Sequence Preferences of a Minibinder Against Pectinidae Protein PIF

The binder covers a surface of Protein PIF, from Pectinidae, made up of β-strands and their flanking loops. The strands offer backbone hydrogen bonds, while hydrophobic side chains lie among charged ones. The binder is a 64-residue minibinder. All structures and binding outcomes described here are computed, and none has been measured.

Target sequence: MDFGKTVFMNIRYKQMDLKIDTEALLYNGDCEEIPTLVVGTKPSGNSFSVKTNTGAFQTAWVPSSVQTSDWRDVTITISNGRLEGQSGINARDIDVSGGIARSHCGIKLGWGKKFKNFVGCIDEVSIYRCIPNTRMALDGSISKSSITI

Starting binder sequence: QLKVLYLIRIRKPVTEETAIEVIDLGDGKLRVISGGKSSTVKLEPDEESATITVDEVEVTRYKQ

Co-folded model of the target and the binder:
Amino acid sequence: MDFGKTVFMNIRYKQMDLKIDTEALLYNGDCEEIPTLVVGTKPSGNSFSVKTNTGAFQTAWVPSSVQTSDWRDVTITISNGRLEGQSGINARDIDVSGGIARSHCGIKLGWGKKFKNFVGCIDEVSIYRCIPNTRMALDGSISKSSITI
Amino acid sequence: QLKVLYLIRIRKPVTEETAIEVIDLGDGKLRVISGGKSSTVKLEPDEESATITVDEVEVTRYKQ
């Protein structure tokens, strides 16, 4: 799946396996030699990995701000040559100014070749071609877009 | 108005047997795989969205 230059993605999930191994939430391009976007989860936080068009493969680790037994949200925001991975209120970013590598492979949810299979609940995965007003409001105002599907 | 690309709703617990995959086949076609079952839907050029459900995994694709 190709994400383009501007993407907002949210995954709402609850991990049931509390072991220390990283479990797969999302793999994009798992039929490639190196997947193009990978989201991992474990009790202490989330990993966000991306392959750029220049061939660089980068990983950011984001500590969780939410208890492991609770519903958790991970957010991916791609804009202005940056990828921001967010786990609750904590965030890290990756330089993707060369763009994310394109892939014709599908998106896998809860499984992939490097991480342990996810065990738990995934409520909803949403993918947007724009940055929601709610995301922008976190940076400077208290206003909320109420757009739902 | 937000331009939603995909909405994926999973109506069941995810286990190692679930093996969910969503594949863009091109030409507005989308394949969904879950629990060893698969189905394909096409978003026609004049449609705003197309929805498919496979093994309690609901995927909606929206027109770009």

The binder's first strand runs along target residues Asp123 to Ile127. The loop that follows meets target Leu109, Trp111, Phe118 and Ile122, and the second strand lies against target Gly106 to Lys108. Each design is made from, and compared with, the best design so far, called the template. Target residues are identified as such, and all others belong to the binder.

1. Tyr6Val and Tyr62Met replace two aromatic residues. Tyr6, in the first strand, rests against target Met1 and Ile127, whereas Tyr62, in the sixth, has no lasting contact with the target. The pair is predicted to be severely damaging. Val6 keeps the backbone hydrogen bond to target Ile127 but loses the packing, and the binder shifts. Valine is probably too short to replace the ring, although Tyr62Met may contribute.

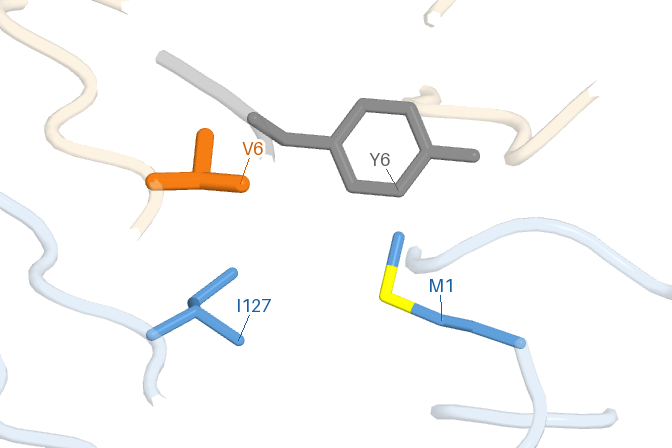
Tyr6Val beside target Met1 and Ile127, with the old side chain in gray, the new one in orange and target residues in blue. Dashes in these pictures mark polar contacts in a single prediction; a bond that most other predictions lack is treated as absent in the text.

2. Leu2Asn and Ile20Asn make two loop positions polar. Leu2 lies against target Tyr128, Cys130 and Pro132, while Ile20 contacts target Leu109 and bonds through its backbone to target Leu109 and Trp111. Predicted affinity increases, and this design becomes the template. Asn2 only grazes the target around Pro132 to Thr134, Asn20 preserves the earlier contacts, and Ile10 now reaches target Leu109. An amide may suit the polar target loop near position 2, but neither mutation can be credited alone.

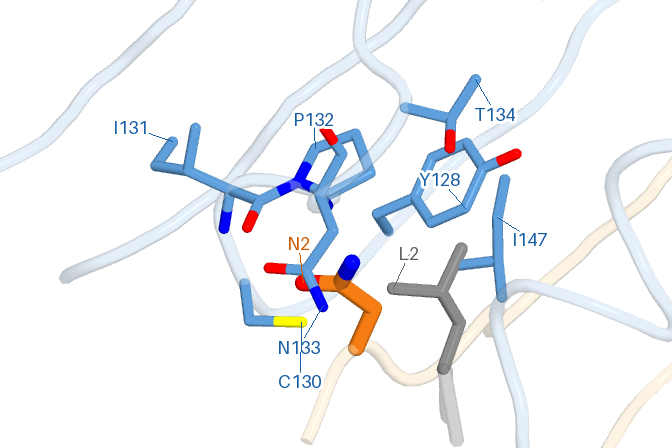
Leu2Asn among target residues including Tyr128, Cys130, Pro132 and Asn133.

3. Ile10Pro alters a first-strand residue that sits against target Leu109 and Ile122. The result is a large predicted loss. The binder cannot be placed with confidence, so no contacts are available to explain it. Proline lacks an amide hydrogen and restricts the backbone, which this particular template may accommodate poorly.

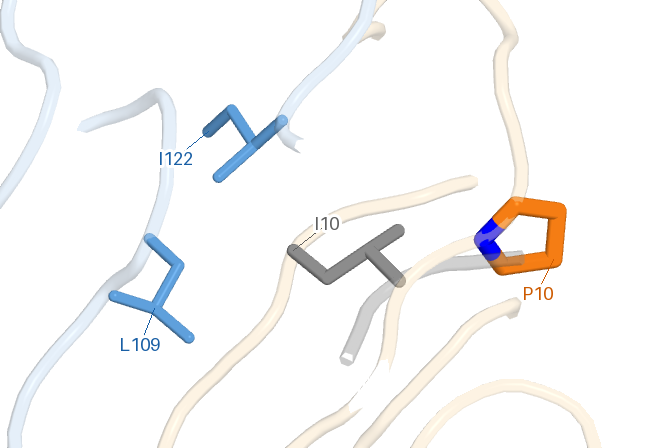
Ile10Pro, laid onto the template's pose, with target Leu109 and Ile122.

4. Thr15Ser is combined with Glu21Leu. Thr15, in the loop, brushes target Phe118, and Glu21, in the second strand, lies over target Gly106 and Lys108. This design comes out far behind in the prediction. Leu21 adds contact with target Ile107, but the backbone bond from Asn20 to target Trp111 disappears. Since Ser15 behaves much like threonine, the likelier cause is the removal of a negative charge beside the target lysine.

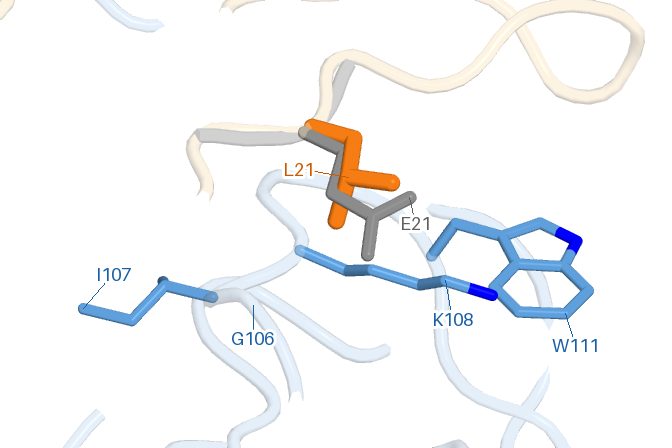
Glu21Leu with target Gly106, Ile107, Lys108 and Trp111.

5. Val14Asn changes a loop residue that nestles against target Phe118 and Ile122 and pairs its backbone with target Gly120. Predicted affinity decreases sharply, and no reliable binding arrangement emerges. A polar amide is presumably costly to bury in this hydrophobic patch, where it would give up water without finding good hydrogen-bond partners.

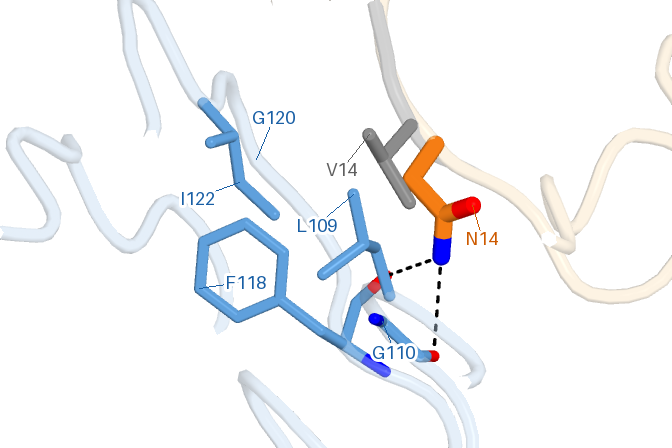
Val14Asn near target Leu109, Phe118, Gly120 and Ile122.

6. Asn20Asp, Glu21Val and Ile23Asn cluster in and just before the second strand. Asn20 engages target Leu109 and Trp111, Glu21 meets target Gly106 and Lys108, and Ile23 also touches target Gly106. Together they are predicted to diminish binding greatly. Asp20 retains only its backbone bond to target Leu109, Val21 keeps the earlier packing, and Asn23 bonds to the backbone of target His104. Looser anchoring at position 20 and the missing acid at 21 are both plausible causes.

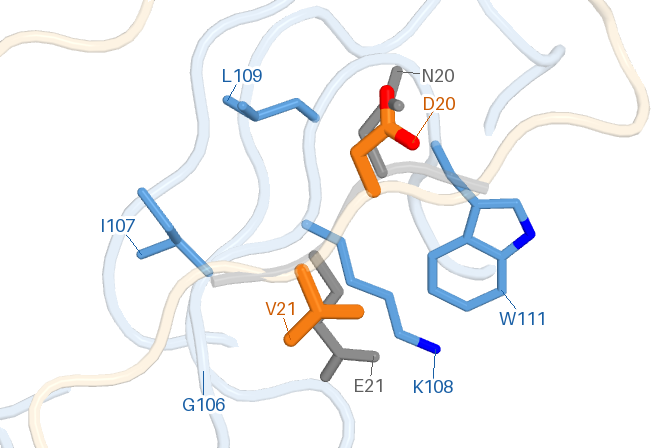
Asn20Asp and Glu21Val facing target Gly106 to Leu109 and Trp111.

7. Asn2Val and Leu30Ile affect the edge of the interface. Asn2 skims the target loop around Asn133, and Leu30, in the third strand, has only marginal contact with target Met1. A heavy predicted loss follows, with the binder's placement left uncertain. Such light original contacts do not explain a loss of this size.

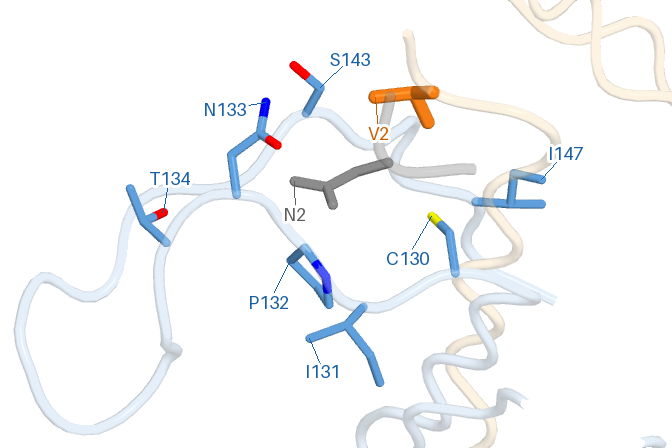
Asn2Val alongside target Cys130 to Thr134.

8. Val14Glu, Leu30Ile and Gln64Ile are introduced together. Val14 occupies the patch formed by target Phe118 and Ile122, while Leu30 and the terminal Gln64 just reach target Met1 and Arg129, respectively. The combination is predicted to be strongly damaging and yields no dependable pose. A charge on the hydrophobic patch would echo design 5, although Leu30Ile, shared with design 7, may also be harmful.

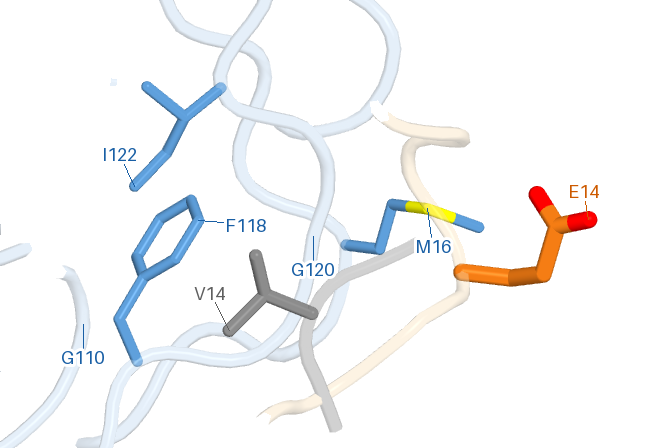
Val14Glu, superposed on the template's pose, near target Phe118, Gly120 and Ile122.

9. Leu5Gln accompanies Glu16Leu and Gln64Asp. Leu5, in the first strand, pairs its backbone with target Ile127, loop residue Glu16 leans on target Asn117, and Gln64 grazes target Arg129. The design comes out behind in the prediction. Gln5 gains a hydrogen bond to target Arg129, while Lys3 loses its backbone bond to that residue. Leu16 keeps its contact and Asp64 has no steady one, leaving no clear single cause.

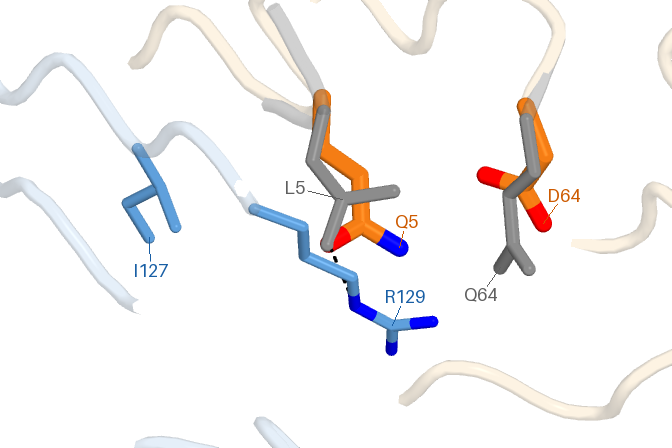
Leu5Gln and Gln64Asp with target Ile127 and Arg129.

10. Val4Pro lies in the loop just ahead of the first strand, where valine contacts target Tyr128. The mutation is predicted to be advantageous and is carried into the template. Pro4 maintains that contact, although the backbone bond between Lys3 and target Arg129 is lost. Proline often sits well against aromatic rings, and its rigidity may also hold the loop in a shape suited to binding.

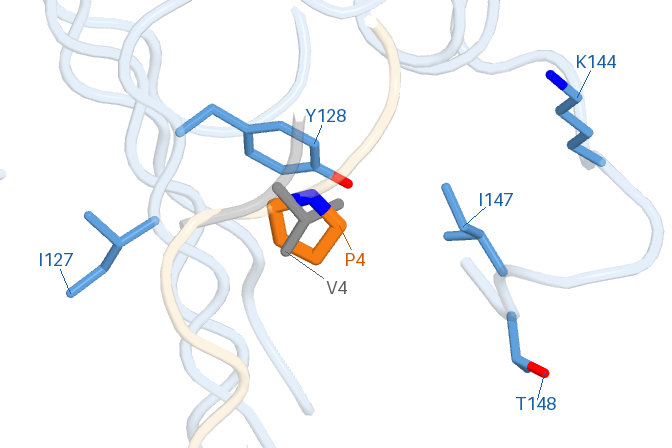
Val4Pro with target Ile127, Tyr128, Lys144, Ile147 and Thr148.

11. Tyr6Gln removes the ring that covers target Met1 and Ile127, and Glu21Arg reverses the charge next to target Gly106 and Lys108. Predicted affinity decreases steeply, and the model offers no trustworthy complex. Lost aromatic packing, as in design 1, and repulsion from the target lysine could each play a part.

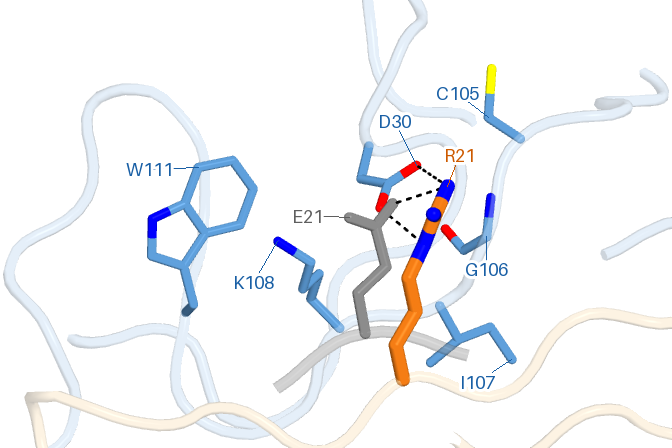
Glu21Arg near target Asp30, Cys105 to Lys108 and Trp111.

12. Ile10Pro is now made in the template containing Pro4. Here Ile10 touches target Leu109 and Ile122 and has a backbone bond to target Asp123. The mutation is predicted to be tolerated, with essentially no change, and is not retained. Pro10 keeps both hydrophobic contacts but loses the bond. New contacts elsewhere, including Arg9 against target Glu124, may offset this and other losses. The contrast with design 3 suggests that a mutation's effect can depend on a residue some distance along the chain.

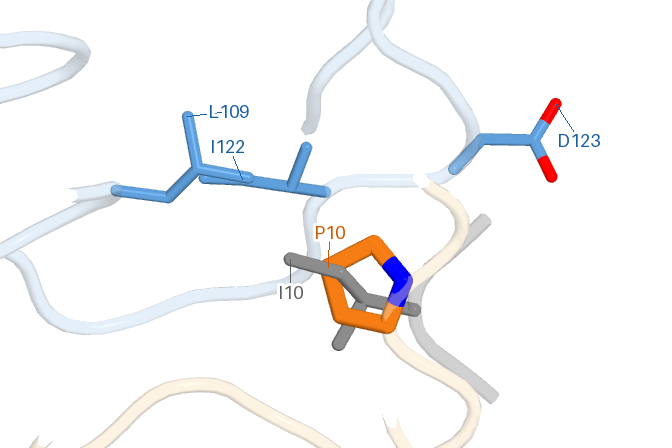
Ile10Pro with target Leu109, Ile122 and Asp123.

13. Glu21Arg is made alone, replacing the glutamate that lies across target Gly106 and Lys108. It is predicted to diminish binding. Arg21 retains only the contact with target Lys108, and Asn20 loses a hydrogen bond to target Leu109. A preference for an acid beside the lysine would fit the leucine, valine and arginine variants alike. The loss is smaller than in design 11, implying that Tyr6Gln added to the damage there.

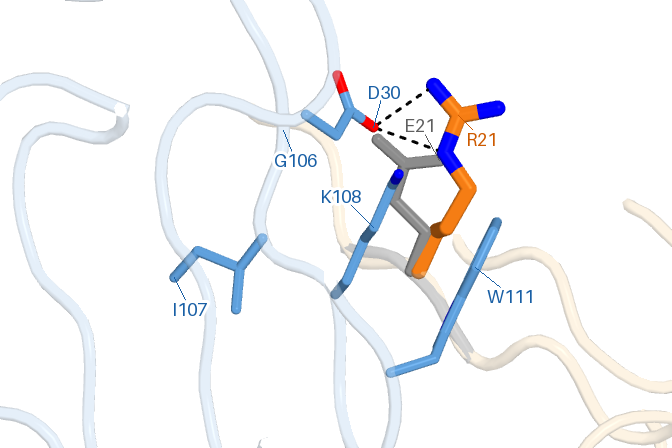
Glu21Arg with target Asp30, Gly106 to Lys108 and Trp111.

14. Ile10Pro is joined by Asn20Ile and Ser39Gly. Ile10 contacts target Leu109, Ile122 and Asp123, Asn20 hydrogen-bonds to target Leu109 and Trp111, and Ser39, in the fourth strand, has no persistent target partner. The design comes out ahead in the prediction and becomes the template. Pro10 rests on target Ile122, Ile20 adds packing against target Leu109, and Gly39 lightly touches target Ile149. Val41 and Glu47 also gain contacts with target Ile147 and Ser145, respectively. Because Ile10Pro alone is neutral in the same template, the gain probably involves one or both of the other mutations, perhaps through better coverage of target Leu109 or a closer fit to the target's C-terminal strand.

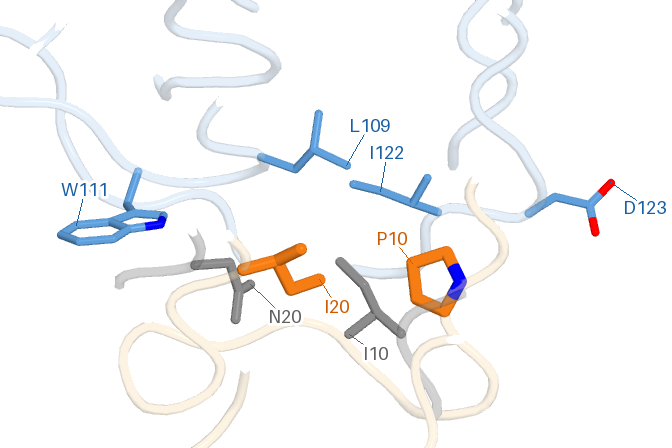
Asn20Ile and Ile10Pro with target Leu109, Trp111, Ile122 and Asp123.

15. Leu5Pro is paired with Asp46Leu. Leu5 bonds through its backbone to target Ile127 and lies against target Arg129, while loop residue Asp46 only brushes target Ser143. The outcome is a predicted loss. Pro5 touches target Tyr128 in place of both former partners, and Leu46 makes no stable contact. Proline's inability to donate a backbone hydrogen bond probably interrupts the strand pairing, though its effect is not isolated.

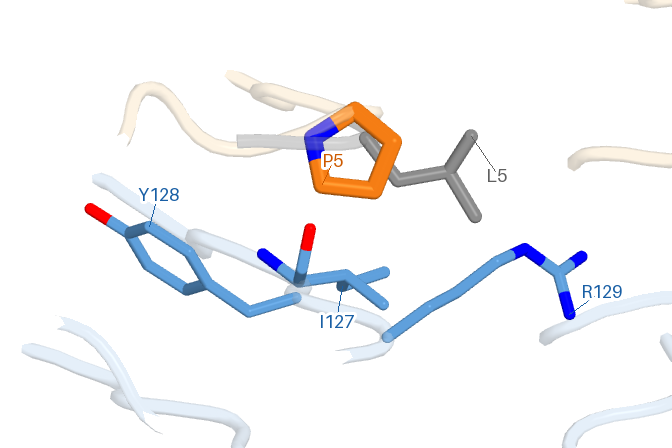
Leu5Pro opposite target Ile127, Tyr128 and Arg129.

16. Thr51Asp falls in the fifth strand, where threonine pairs its backbone with target Ser145 and Ile147 and contacts target Ser146. Predicted affinity is about unchanged, so the template stands. Asp51 preserves these interactions and adds a salt bridge to target Lys144. Arg11 forms another with target Asp123, while Ile8 loses its packing against target Val125. Salt bridges may yield little here because pairing charges also strips them of water.

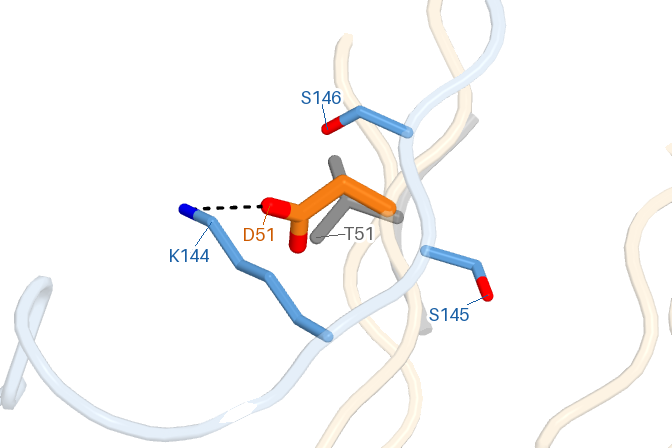
Thr51Asp beside target Lys144, Ser145 and Ser146.

17. Asp24Leu and Tyr62Phe each remove a polar group. Asp24, in the second strand, has no consistent target contact, and Tyr62 in this template lies against target Leu138. The design comes out far behind in the prediction. Leu24 reaches target Met1, but Phe62 no longer holds against the target. That lost contact may matter, or either polar group may support the binder's own fold.

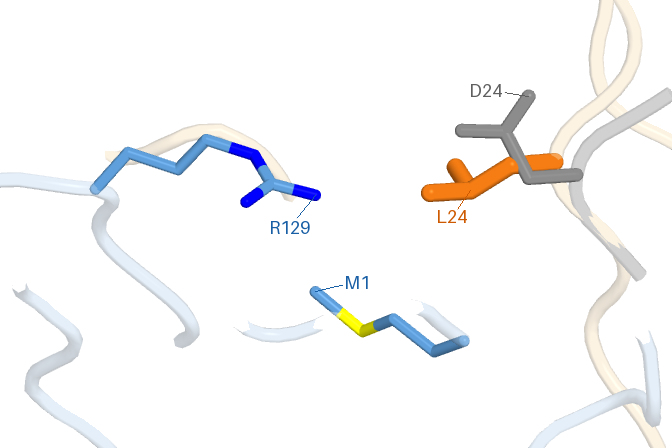
Asp24Leu with target Met1 and Arg129.

Design 14 is the best overall, with a confidently modelled interface and a large predicted gain over the starting sequence. It carries Leu2Asn, Val4Pro, Ile10Pro and Ser39Gly, with position 20 returned to isoleucine.

Final binder sequence: QNKPLYLIRPRKPVTEETAIEVIDLGDGKLRVISGGKSGTVKLEPDEESATITVDEVEVTRYKQ

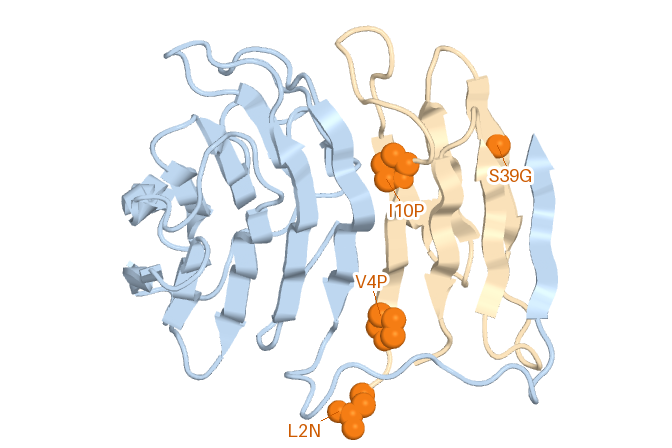
The final complex, with the target in pale blue, the binder in pale orange and the side chains that differ from the start as orange spheres.

The predictions favor a binder that pairs its backbone with three stretches of the target: the first strand with target Val125 and Ile127, positions 20 and 22 with target Leu109 and Ile107, and the fifth strand and its flanks with target Ser143 to Ile149. On this framework they favor a hydrophobic residue such as valine at 14, against target Phe118 and Ile122, a tyrosine ring at 6, over target Met1 and Ile127, glutamate at 21, beside target Lys108, and proline at 4, against target Tyr128. Asn2, Ile20 and Gly39 are supported only in combination with other mutations, while position 51 accepts threonine or aspartate.

The predictions disfavor a polar side chain at 14, a smaller nonaromatic one at 6 and a positive charge at 21. Combined mutations also suggest caution with proline at 5, isoleucine at 30 and the replacement of Tyr62. Proline at 10 depends on the surrounding sequence, and an added contact or salt bridge does not by itself bring a predicted gain.